The target was dephospho-CoA kinase from Opitutae: MSRQKKIFQGLLESDSLAMITSMCPFPGKSVVGLTGGIACGKSAALEIFLKNGWEAISTDQLAAEILATDQTVREQLLGRWKNEVFDERGIVDKRRIAEIVFTEARERSWLEGVLHPLIREAWREKIKSTDQSLFVVEIPLLFENDLQSHFVRTISLFASRELQHQRLLERGLSDHQANARIDSQMAPERKAELADVVLLGSGSLEFLERQVLLFLNAFSEKQPQP

The starting binder was this nanobody, numbered sequentially along its chain: QVQLVESGGGLVQAGGSLRLSCAASGSISSILSVGWYRQAPGKQREVVATSNSDGSINYADSVKGRFTISRDNDKNTVDLQMNNLKPEDTADYYCRATKEQFPSLFKDYWGQGTQVTVSS

Co-folded model of the target and the binder:
Amino acid sequence: MSRQKKIFQGLLESDSLAMITSMCPFPGKSVVGLTGGIACGKSAALEIFLKNGWEAISTDQLAAEILATDQTVREQLLGRWKNEVFDERGIVDKRRIAEIVFTEARERSWLEGVLHPLIREAWREKIKSTDQSLFVVEIPLLFENDLQSHFVRTISLFASRELQHQRLLERGLSDHQANARIDSQMAPERKAELADVVLLGSGSLEFLERQVLLFLNAFSEKQPQP
Amino acid sequence: QVQLVESGGGLVQAGGSLRLSCAASGSISSILSVGWYRQAPGKQREVVATSNSDGSINYADSVKGRFTISRDNDKNTVDLQMNNLKPEDTADYYCRATKEQFPSLFKDYWGQGTQVTVSS
Repeated sequence: MSRQKKIFQGLLESDSLAMITSMCPFPGKSVVGLTGGIACGKSAALEIFLKNGWEAISTDQLAAEILATDQTVREQLLGRWKNEVFDERGIVDKRRIAEIVFTEARERSWLEGVLHPLIREAWREKIKSTDQSLFVVEIPLLFENDLQSHFVRTISLFASRELQHQRLLERGLSDHQANARIDSQMAPERKAELADVVLLGSGSLEFLERQVLLFLNAFSEKQPQP
Repeated sequence: QVQLVESGGGLVQAGGSLRLSCAASGSISSILSVGWYRQAPGKQREVVATSNSDGSINYADSVKGRFTISRDNDKNTVDLQMNNLKPEDTADYYCRATKEQFPSLFKDYWGQGTQVTVSS
């Protein structure tokens, strides 16, 4: 199935969406999972959802907040990596962490093991603790961690490897750093095959917005009205 | 937090020179990249020059040989020396800094911009 066919086919399967919603672990709420490769447009899509009345949750932002504030995590970082990942003020230096985890798969797995339970608790609590009923949760490793059953729909942002690489170089990564980031995740083509809906992140912001609006219109047209 | 303040813009004749300066406040020791971008009327913002943490420097093809980016870590400044200016260089110029806040999570900081007008 082509990526364009998947976009349109996903929008037309709202009956399937209704059945998935009835099996959701968050009764009375619609929680959409958003993923995609690095630099494929996930943050832009998240902002468009937010602008349209959805509550948006970024799990990478949660991870950054946990690294910055959680005392137990701080103690684990100090025990594992000593002062190598702290600056001279004793503050966590996330760039030094990035260098370790993109060169050492064992260290990446260790950090994920520390963070993933805390991230999972944080986004689940955000969903449960508010009166909002519409959530989009951005999870870069959604399919790698088999999380798709938690969501009424999954969306993957797609862009070619060439565009991902170009965007990372523009961010200041070297060629090796960019390739390491891209290669640390499932390929965008594979994520597109697994997702319910694919959005193209290679065009203009306006084009991405039109795609999100089509998704939202199809989603709301199938919801029963009182 | 990083705050960026540009200066040095103005009106200049074609063939002339300007030096733009970007003063950064806050911690810049963890900055992945800092650079200059521009936006001409009716056009998308485009990269002009970047100075990356690995020491590499990149220039847009349209400015190679005419513009020079330089970084002074002691003063926390990033300058853009613009020589042999052309009317096509007329734009708002923006300083940008990029941090990696979590592996593969990037945060961009932008200045307010400074106007450069090159008259023929």

All structures and binding outcomes described here were predicted by a model, and none was measured in an experiment.

## Trial 1: N52Q and S104M

Replacing the binder's Asn52 in CDR2 with glutamine and Ser104 in CDR3 with methionine was predicted to weaken binding. One replacement lengthened an amide side chain, and the other exchanged a small hydroxyl group for a long nonpolar chain. Neither the variant nor the starting nanobody could be placed reliably on the target, so no contact explained the loss. The starting sequence remained the working design.

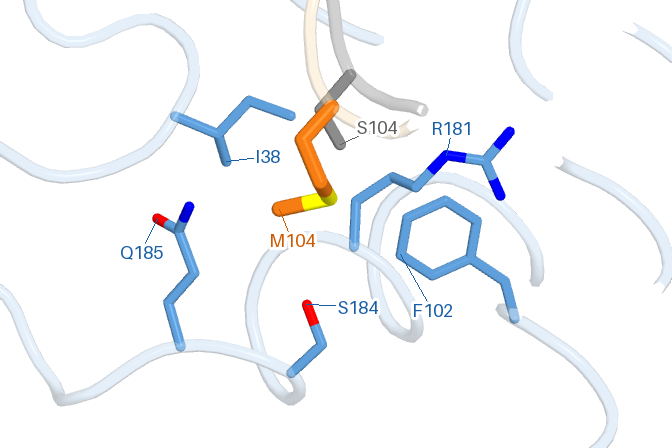
S104M near target Ile38, Phe102, Arg181, Ser184 and Gln185, with the old side chain in gray, the new one in orange and target residues in blue. Only one of the repeated predictions is pictured each time, with dashes for its possible hydrogen bonds; the text counts only contacts that most of the models share.

## Trial 2: S33E

With S33E in CDR1, the nanobody ranked lower than the working design, and serine was retained. Glutamate's added length or negative charge may have been unwelcome, but the binding geometry was uncertain both before and after.

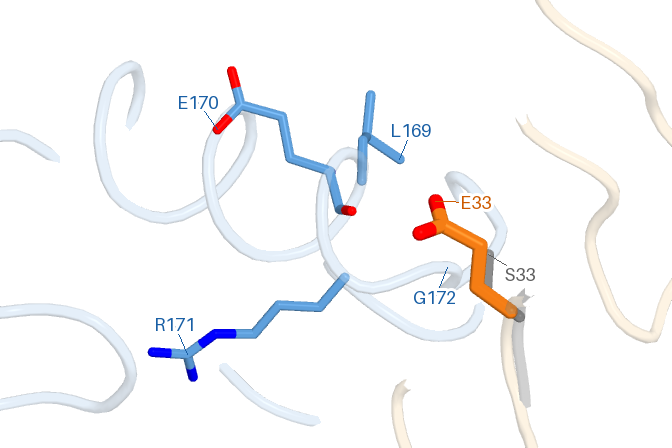
S33E beside target Leu169, Glu170, Arg171 and Gly172.

## Trial 3: D54Y, R96S and F106V

D54Y in CDR2, combined with R96S and F106V in CDR3, made binding less likely by the model and was discarded. The set removed two charges, added an aromatic ring to one loop and took a ring from the other. Without a dependable complex, the loss could not be traced to any one of them.

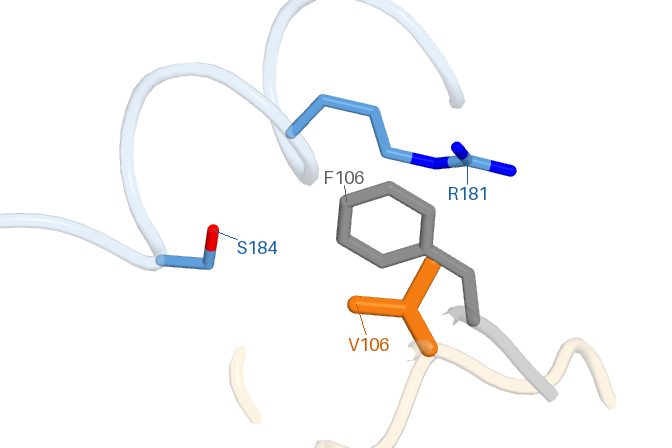
F106V near target Arg181 and Ser184, with the old binder superimposed on the new pose.

## Trial 4: L32F and L105K

The pair L32F in CDR1 and L105K in CDR3 left the ranking about where it was. Unlike the working design, this variant had a defined position on the target: binder Phe32 lay against target Leu173, while binder Lys105 touched target Asp60 and formed a salt bridge with target Glu138. These pairings were chemically sensible, yet they brought no clear predicted gain, and neither replacement was kept.

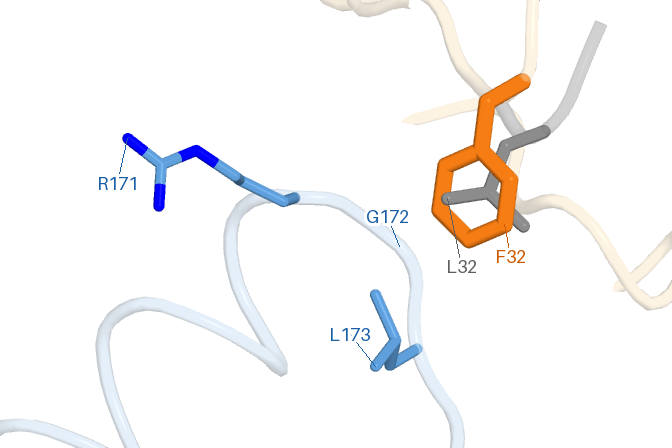
L32F alongside target Arg171, Gly172 and Leu173.

## Trial 5: S104D

On its own, S104D in CDR3 was predicted to weaken binding, so Ser104 stayed. Aspartate is costlier than serine to remove from water, which might have mattered here, although neither complex was modelled firmly enough to tell.

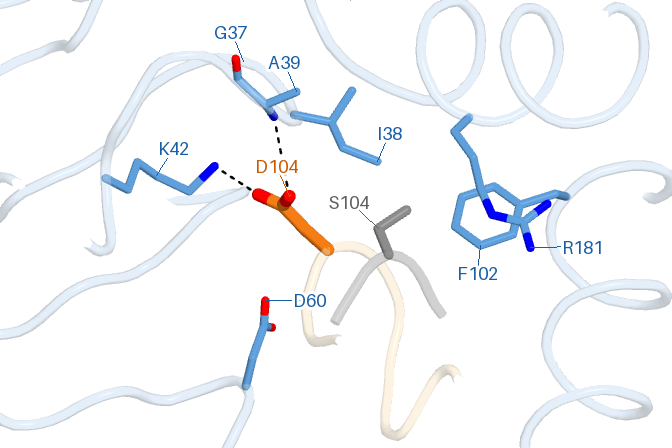
S104D among target residues including Ile38, Lys42, Asp60 and Arg181.

## Trial 6: S33A and F102G

A variant carrying S33A in CDR1 and F102G in CDR3 ranked lower and was set aside. The binder lost a hydroxyl group and a large aromatic surface, and glycine may also have loosened CDR3. With the placement unresolved, these explanations could not be separated.

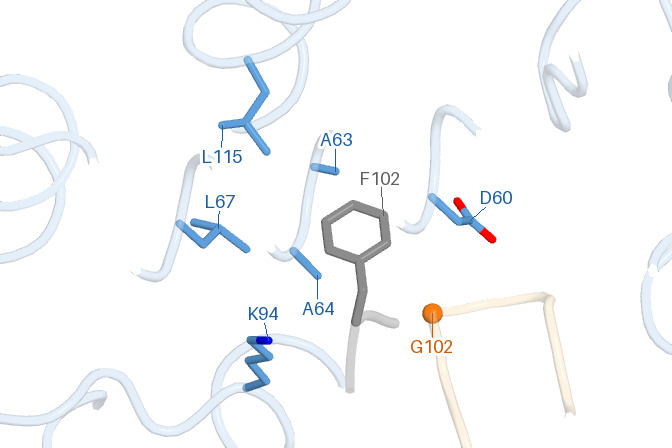
Binder F102G with target Asp60, Ala63, Ala64, Leu67, Lys94 and Leu115.

## Trial 7: S27D and E100Q

Predicted binding was essentially unchanged by S27D in CDR1 together with E100Q in CDR3. In effect, a negative charge moved from one binder loop to another. The model still settled on no clear binding mode, and the working design stayed as it was.

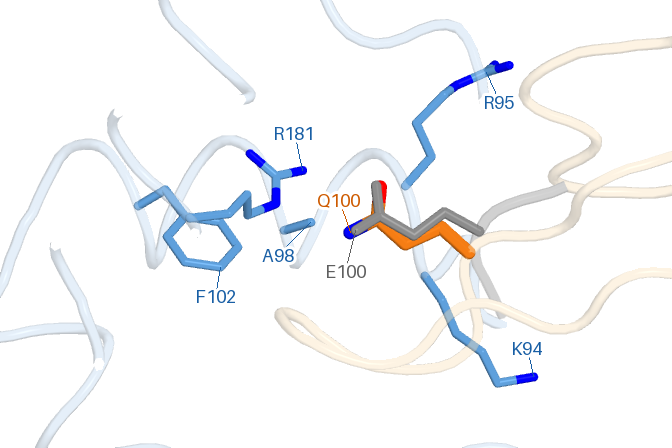
E100Q near target Lys94, Arg95, Ala98, Phe102 and Arg181.

## Trial 8: D108A

After D108A in CDR3, the nanobody was less likely to bind, by the model. This single replacement suggested that the carboxylate of Asp108 was useful, though the structures were too uncertain to identify a partner for it. Aspartate was retained.

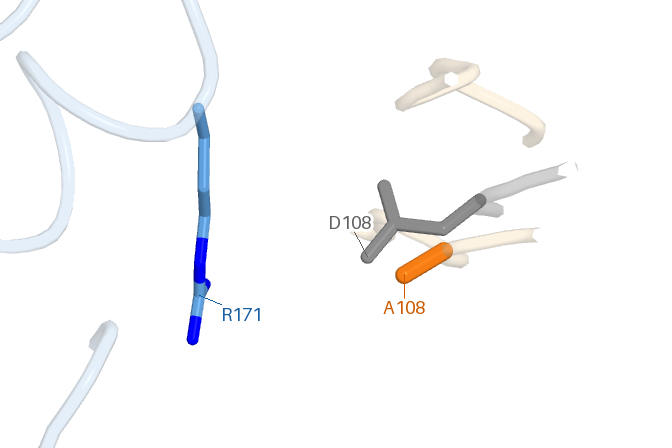
D108A beside target Arg171.

## Trial 9: E100G and Q101K

The neighbouring CDR3 replacements E100G and Q101K lowered the ranking and were not adopted. They made the loop more positive and probably more flexible, but there were no trustworthy contacts to show whether either property was responsible.

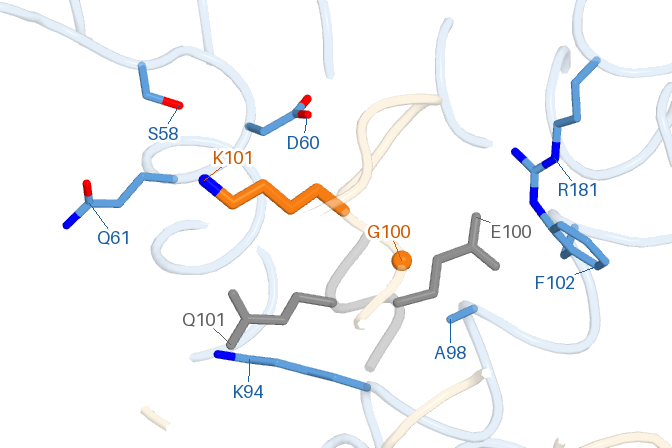
E100G and Q101K among target residues including Asp60, Gln61, Lys94 and Arg181.

## Trial 10: F106L

F106L in CDR3 was predicted to strengthen binding greatly, and the variant became the working design. Whereas the Phe106 nanobody had no reliable placement, the new one adopted a defined complex. Binder Leu106 rested against target Arg171 and Leu173, and its backbone formed a hydrogen bond to that arginine.

Leucine may have fitted the nonpolar parts of these target side chains better than a rigid ring did. The hydrogen bond needed no particular side chain, so any effect on it presumably came through loop positioning. Smaller size was no guarantee, since valine had appeared here in the lower-ranked variant of trial 3, albeit with two other replacements.

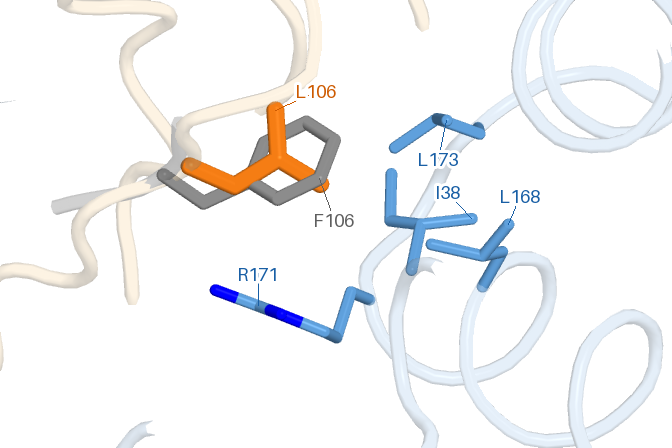
F106L with target Ile38, Leu168, Arg171 and Leu173.

## Trial 11: R96K and E100R

Introducing R96K and E100R into CDR3 made the design rank far lower, and both were rejected. In the working design, binder Arg96 lay against target Arg171 and formed hydrogen bonds to the target backbone at Glu170 and Arg171. Binder Glu100 touched target Ala98 and made a salt bridge with target Arg181.

The variant could no longer be positioned with confidence. Lysine may have failed to reproduce arginine's spread of hydrogen bonds, and reversing the charge at position 100 may have repelled target Arg181. Either could have caused the loss.

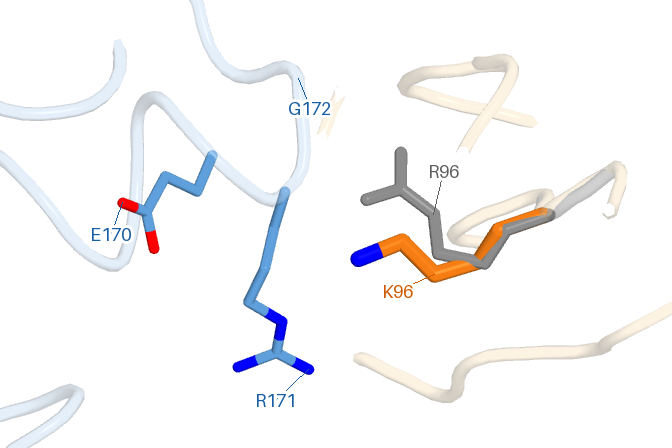
R96K near target Glu170, Arg171 and Gly172, with the variant overlaid on the earlier design's pose.

## Trial 12: S53D, R96S and D108F

By the model, binding became much less likely with S53D in CDR2 plus R96S and D108F in CDR3. Beforehand, binder Ser53 contacted target Arg95, binder Arg96 held the target backbone at Glu170 and Arg171, and binder Asp108 formed a salt bridge with target Arg171. Afterwards, no dependable complex remained. Removing two partners of the same target arginine was a plausible cause, although S53D could also have contributed. The working design was unchanged.

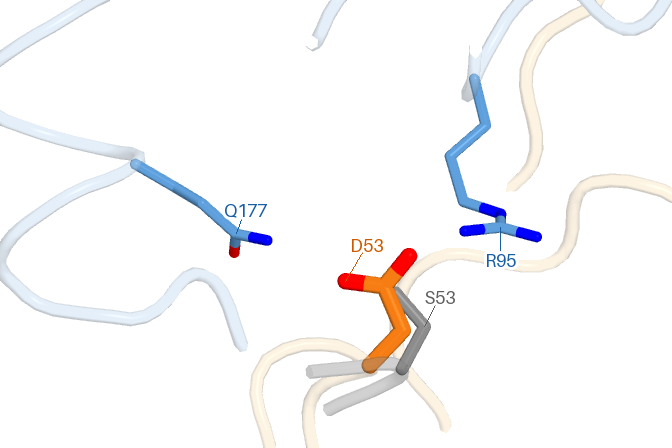
S53D near target Arg95 and Gln177, with the variant superimposed on the earlier design's pose.

## Trial 13: E100V and L105S

Together, E100V and L105S in CDR3 ranked higher, and both joined F106L in the working design. Binder position 100 gave up its contact with target Ala98 and its salt bridge to target Arg181. Valine instead lay against target Lys94 and Arg95, whose long hydrocarbon stems can accommodate a nonpolar neighbour. Binder Leu105 had touched target Asp60 and Gln61, whereas Ser105 stayed against the aspartate and formed a hydrogen bond to it, as suits a hydroxyl beside an acidic residue.

Elsewhere, binder Gln101 gained contact with target Asp60, binder Pro103 lost its packing against target Phe102, and binder Leu106 lost its backbone hydrogen bond to target Arg171. The new arrangement apparently outweighed these losses, but neither replacement could be credited alone.

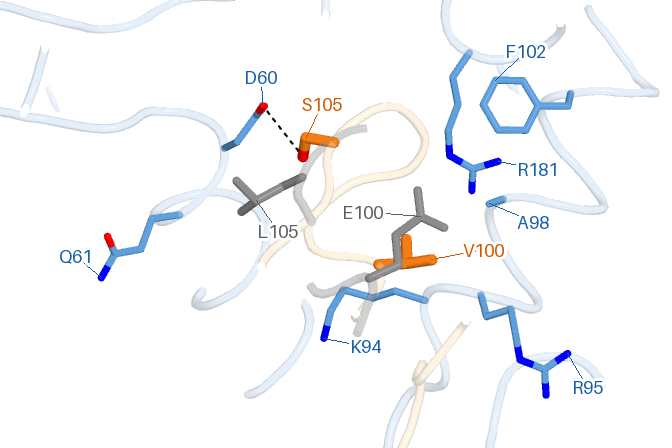
E100V and L105S among target residues including Asp60, Gln61, Lys94, Arg95 and Arg181.

## Trial 14: R96K, S105R and L106I

The CDR3 combination R96K, S105R and L106I was predicted to weaken binding sharply and was dropped. In the working design, binder Arg96 lay against target Arg171 despite their like charges, and binder Ser105 was hydrogen bonded to target Asp60. Binder Leu106 nestled among target Ile38, Arg171 and Leu173.

The variant had no well-defined place on the target. Arginine may have been too bulky at position 105, or isoleucine's branch near the backbone may have fitted poorly at 106. R96K had also appeared in the large loss of trial 11, but was not isolated in either case.

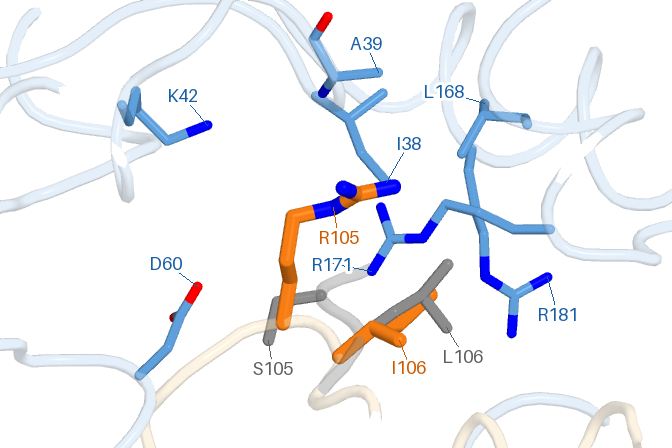
S105R and L106I near target residues including Ile38, Asp60, Leu168 and Arg171, with the variant overlaid on the earlier design's pose.

## Trial 15: N52A, Q101L and P103L

N52A in CDR2, with Q101L and P103L in CDR3, made the nanobody more likely to bind, by the model, and all three entered the working design. Binder Gln101 had contacted target Asp60. Leucine there reached across target Asp60, Gln61 and Ala64, and its backbone formed a hydrogen bond to target Lys94. Binder Pro103 had only grazed the target, whereas Leu103 settled against target Ala98 and Val101, a natural match for a hydrophobic side chain.

Binder Asn52 had made hydrogen bonds to target Gln177 and the backbone of target Gly172, and alanine kept only faint contact there. However, binder Ser53 now formed a hydrogen bond to target Gln177, while binder Ser29 and Leu32 gained contacts with target Asp87 and Arg181, respectively. Better nonpolar packing was a reasonable explanation for the gain, though it remained unclear whether N52A helped or was simply carried along.

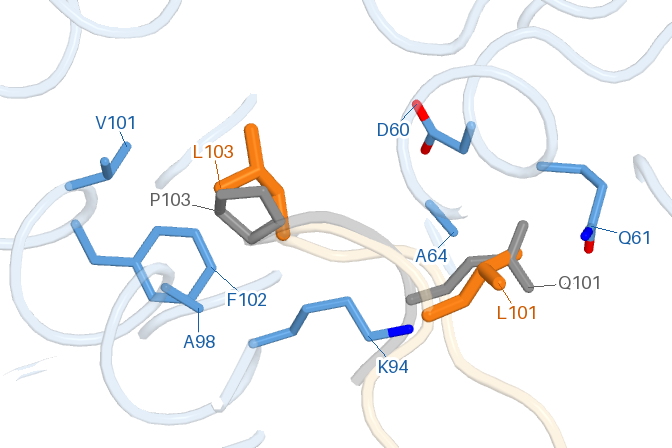
Q101L and P103L with target Asp60, Gln61, Ala64, Lys94, Ala98, Val101 and Phe102.

## Trial 16: S104Y

S104Y in CDR3 made little difference to predicted binding. Binder Ser104 had touched target Arg181 and formed hydrogen bonds to its backbone and to target Ser184. Tyrosine lost the arginine contacts, kept a hydrogen bond to Ser184, and spread over target Phe102, Pro140, Leu141, Ser184 and Gln185. The backbones of binder Ser105 and Leu106 also gained hydrogen bonds to target Asp60 and Arg171, respectively. The broader contact may only have compensated for what was lost, and the working design kept serine.

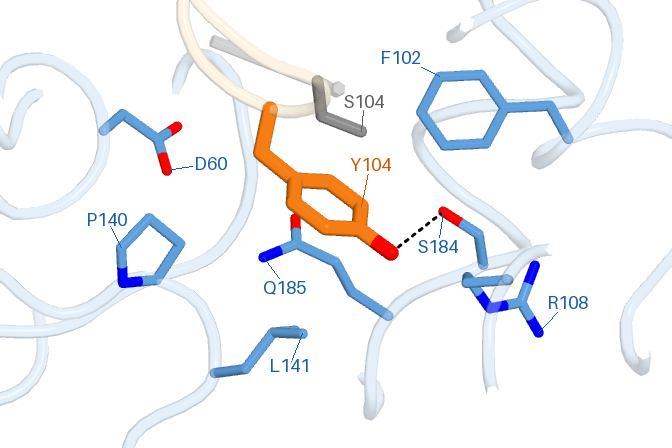
S104Y among target residues including Phe102, Pro140, Leu141, Ser184 and Gln185.

## The final design and the target's preferences

The best design overall came from trial 15 and ranked far higher than the start, with a confidently modelled interface. It carried N52A, E100V, Q101L, P103L, L105S and F106L.

Its sequence was: QVQLVESGGGLVQAGGSLRLSCAASGSISSILSVGWYRQAPGKQREVVATSASDGSINYADSVKGRFTISRDNDKNTVDLQMNNLKPEDTADYYCRATKVLFLSSLKDYWGQGTQVTVSS

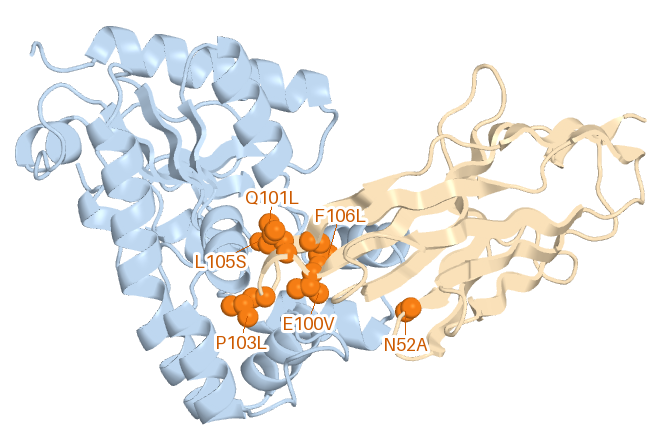
The whole final complex, with the target in pale blue, the binder in pale orange and side chains that differ from the start as orange spheres.

The predictions favored an interface carried largely by CDR3. The clearest preference was for leucine at binder position 106, against target Arg171 and Leu173, because that replacement alone produced a large predicted gain. A nonpolar stretch at binder positions 100 to 103 was also favored, although the evidence came from combined replacements. Val100 met target Lys94 and Arg95, Leu101 reached target Ala64, and Leu103 covered target Ala98 and Val101. The binder's original Phe102 sat against target residues including Ala63, Leu67, Leu111 and Leu115.

Around this patch, the preferred design used polar side chains. Binder Ser105 paired with target Asp60, and binder Ser104 with target Arg181 and Ser184, although tyrosine was tolerated at 104. Target Arg171 was a focal point, making a salt bridge with binder Asp108, touching binder Arg96, and offering its backbone for hydrogen bonds with binder Ser33 and Thr98. Binder Ser30, Tyr37, Ser53 and Asp54 added hydrogen bonds from outside CDR3.

In the starting nanobody, the predictions disfavored glutamate at 33, aspartate at 104 and alanine at 108. Every variant that replaced binder Arg96, removed the ring of binder Phe102, or put valine or isoleucine at 106 also ranked lower, though always alongside other replacements. Overall, the model favored keeping the partners of target Arg171, offering target Asp60 a small hydroxyl side chain, and covering the target's helical surface with nonpolar CDR3 residues.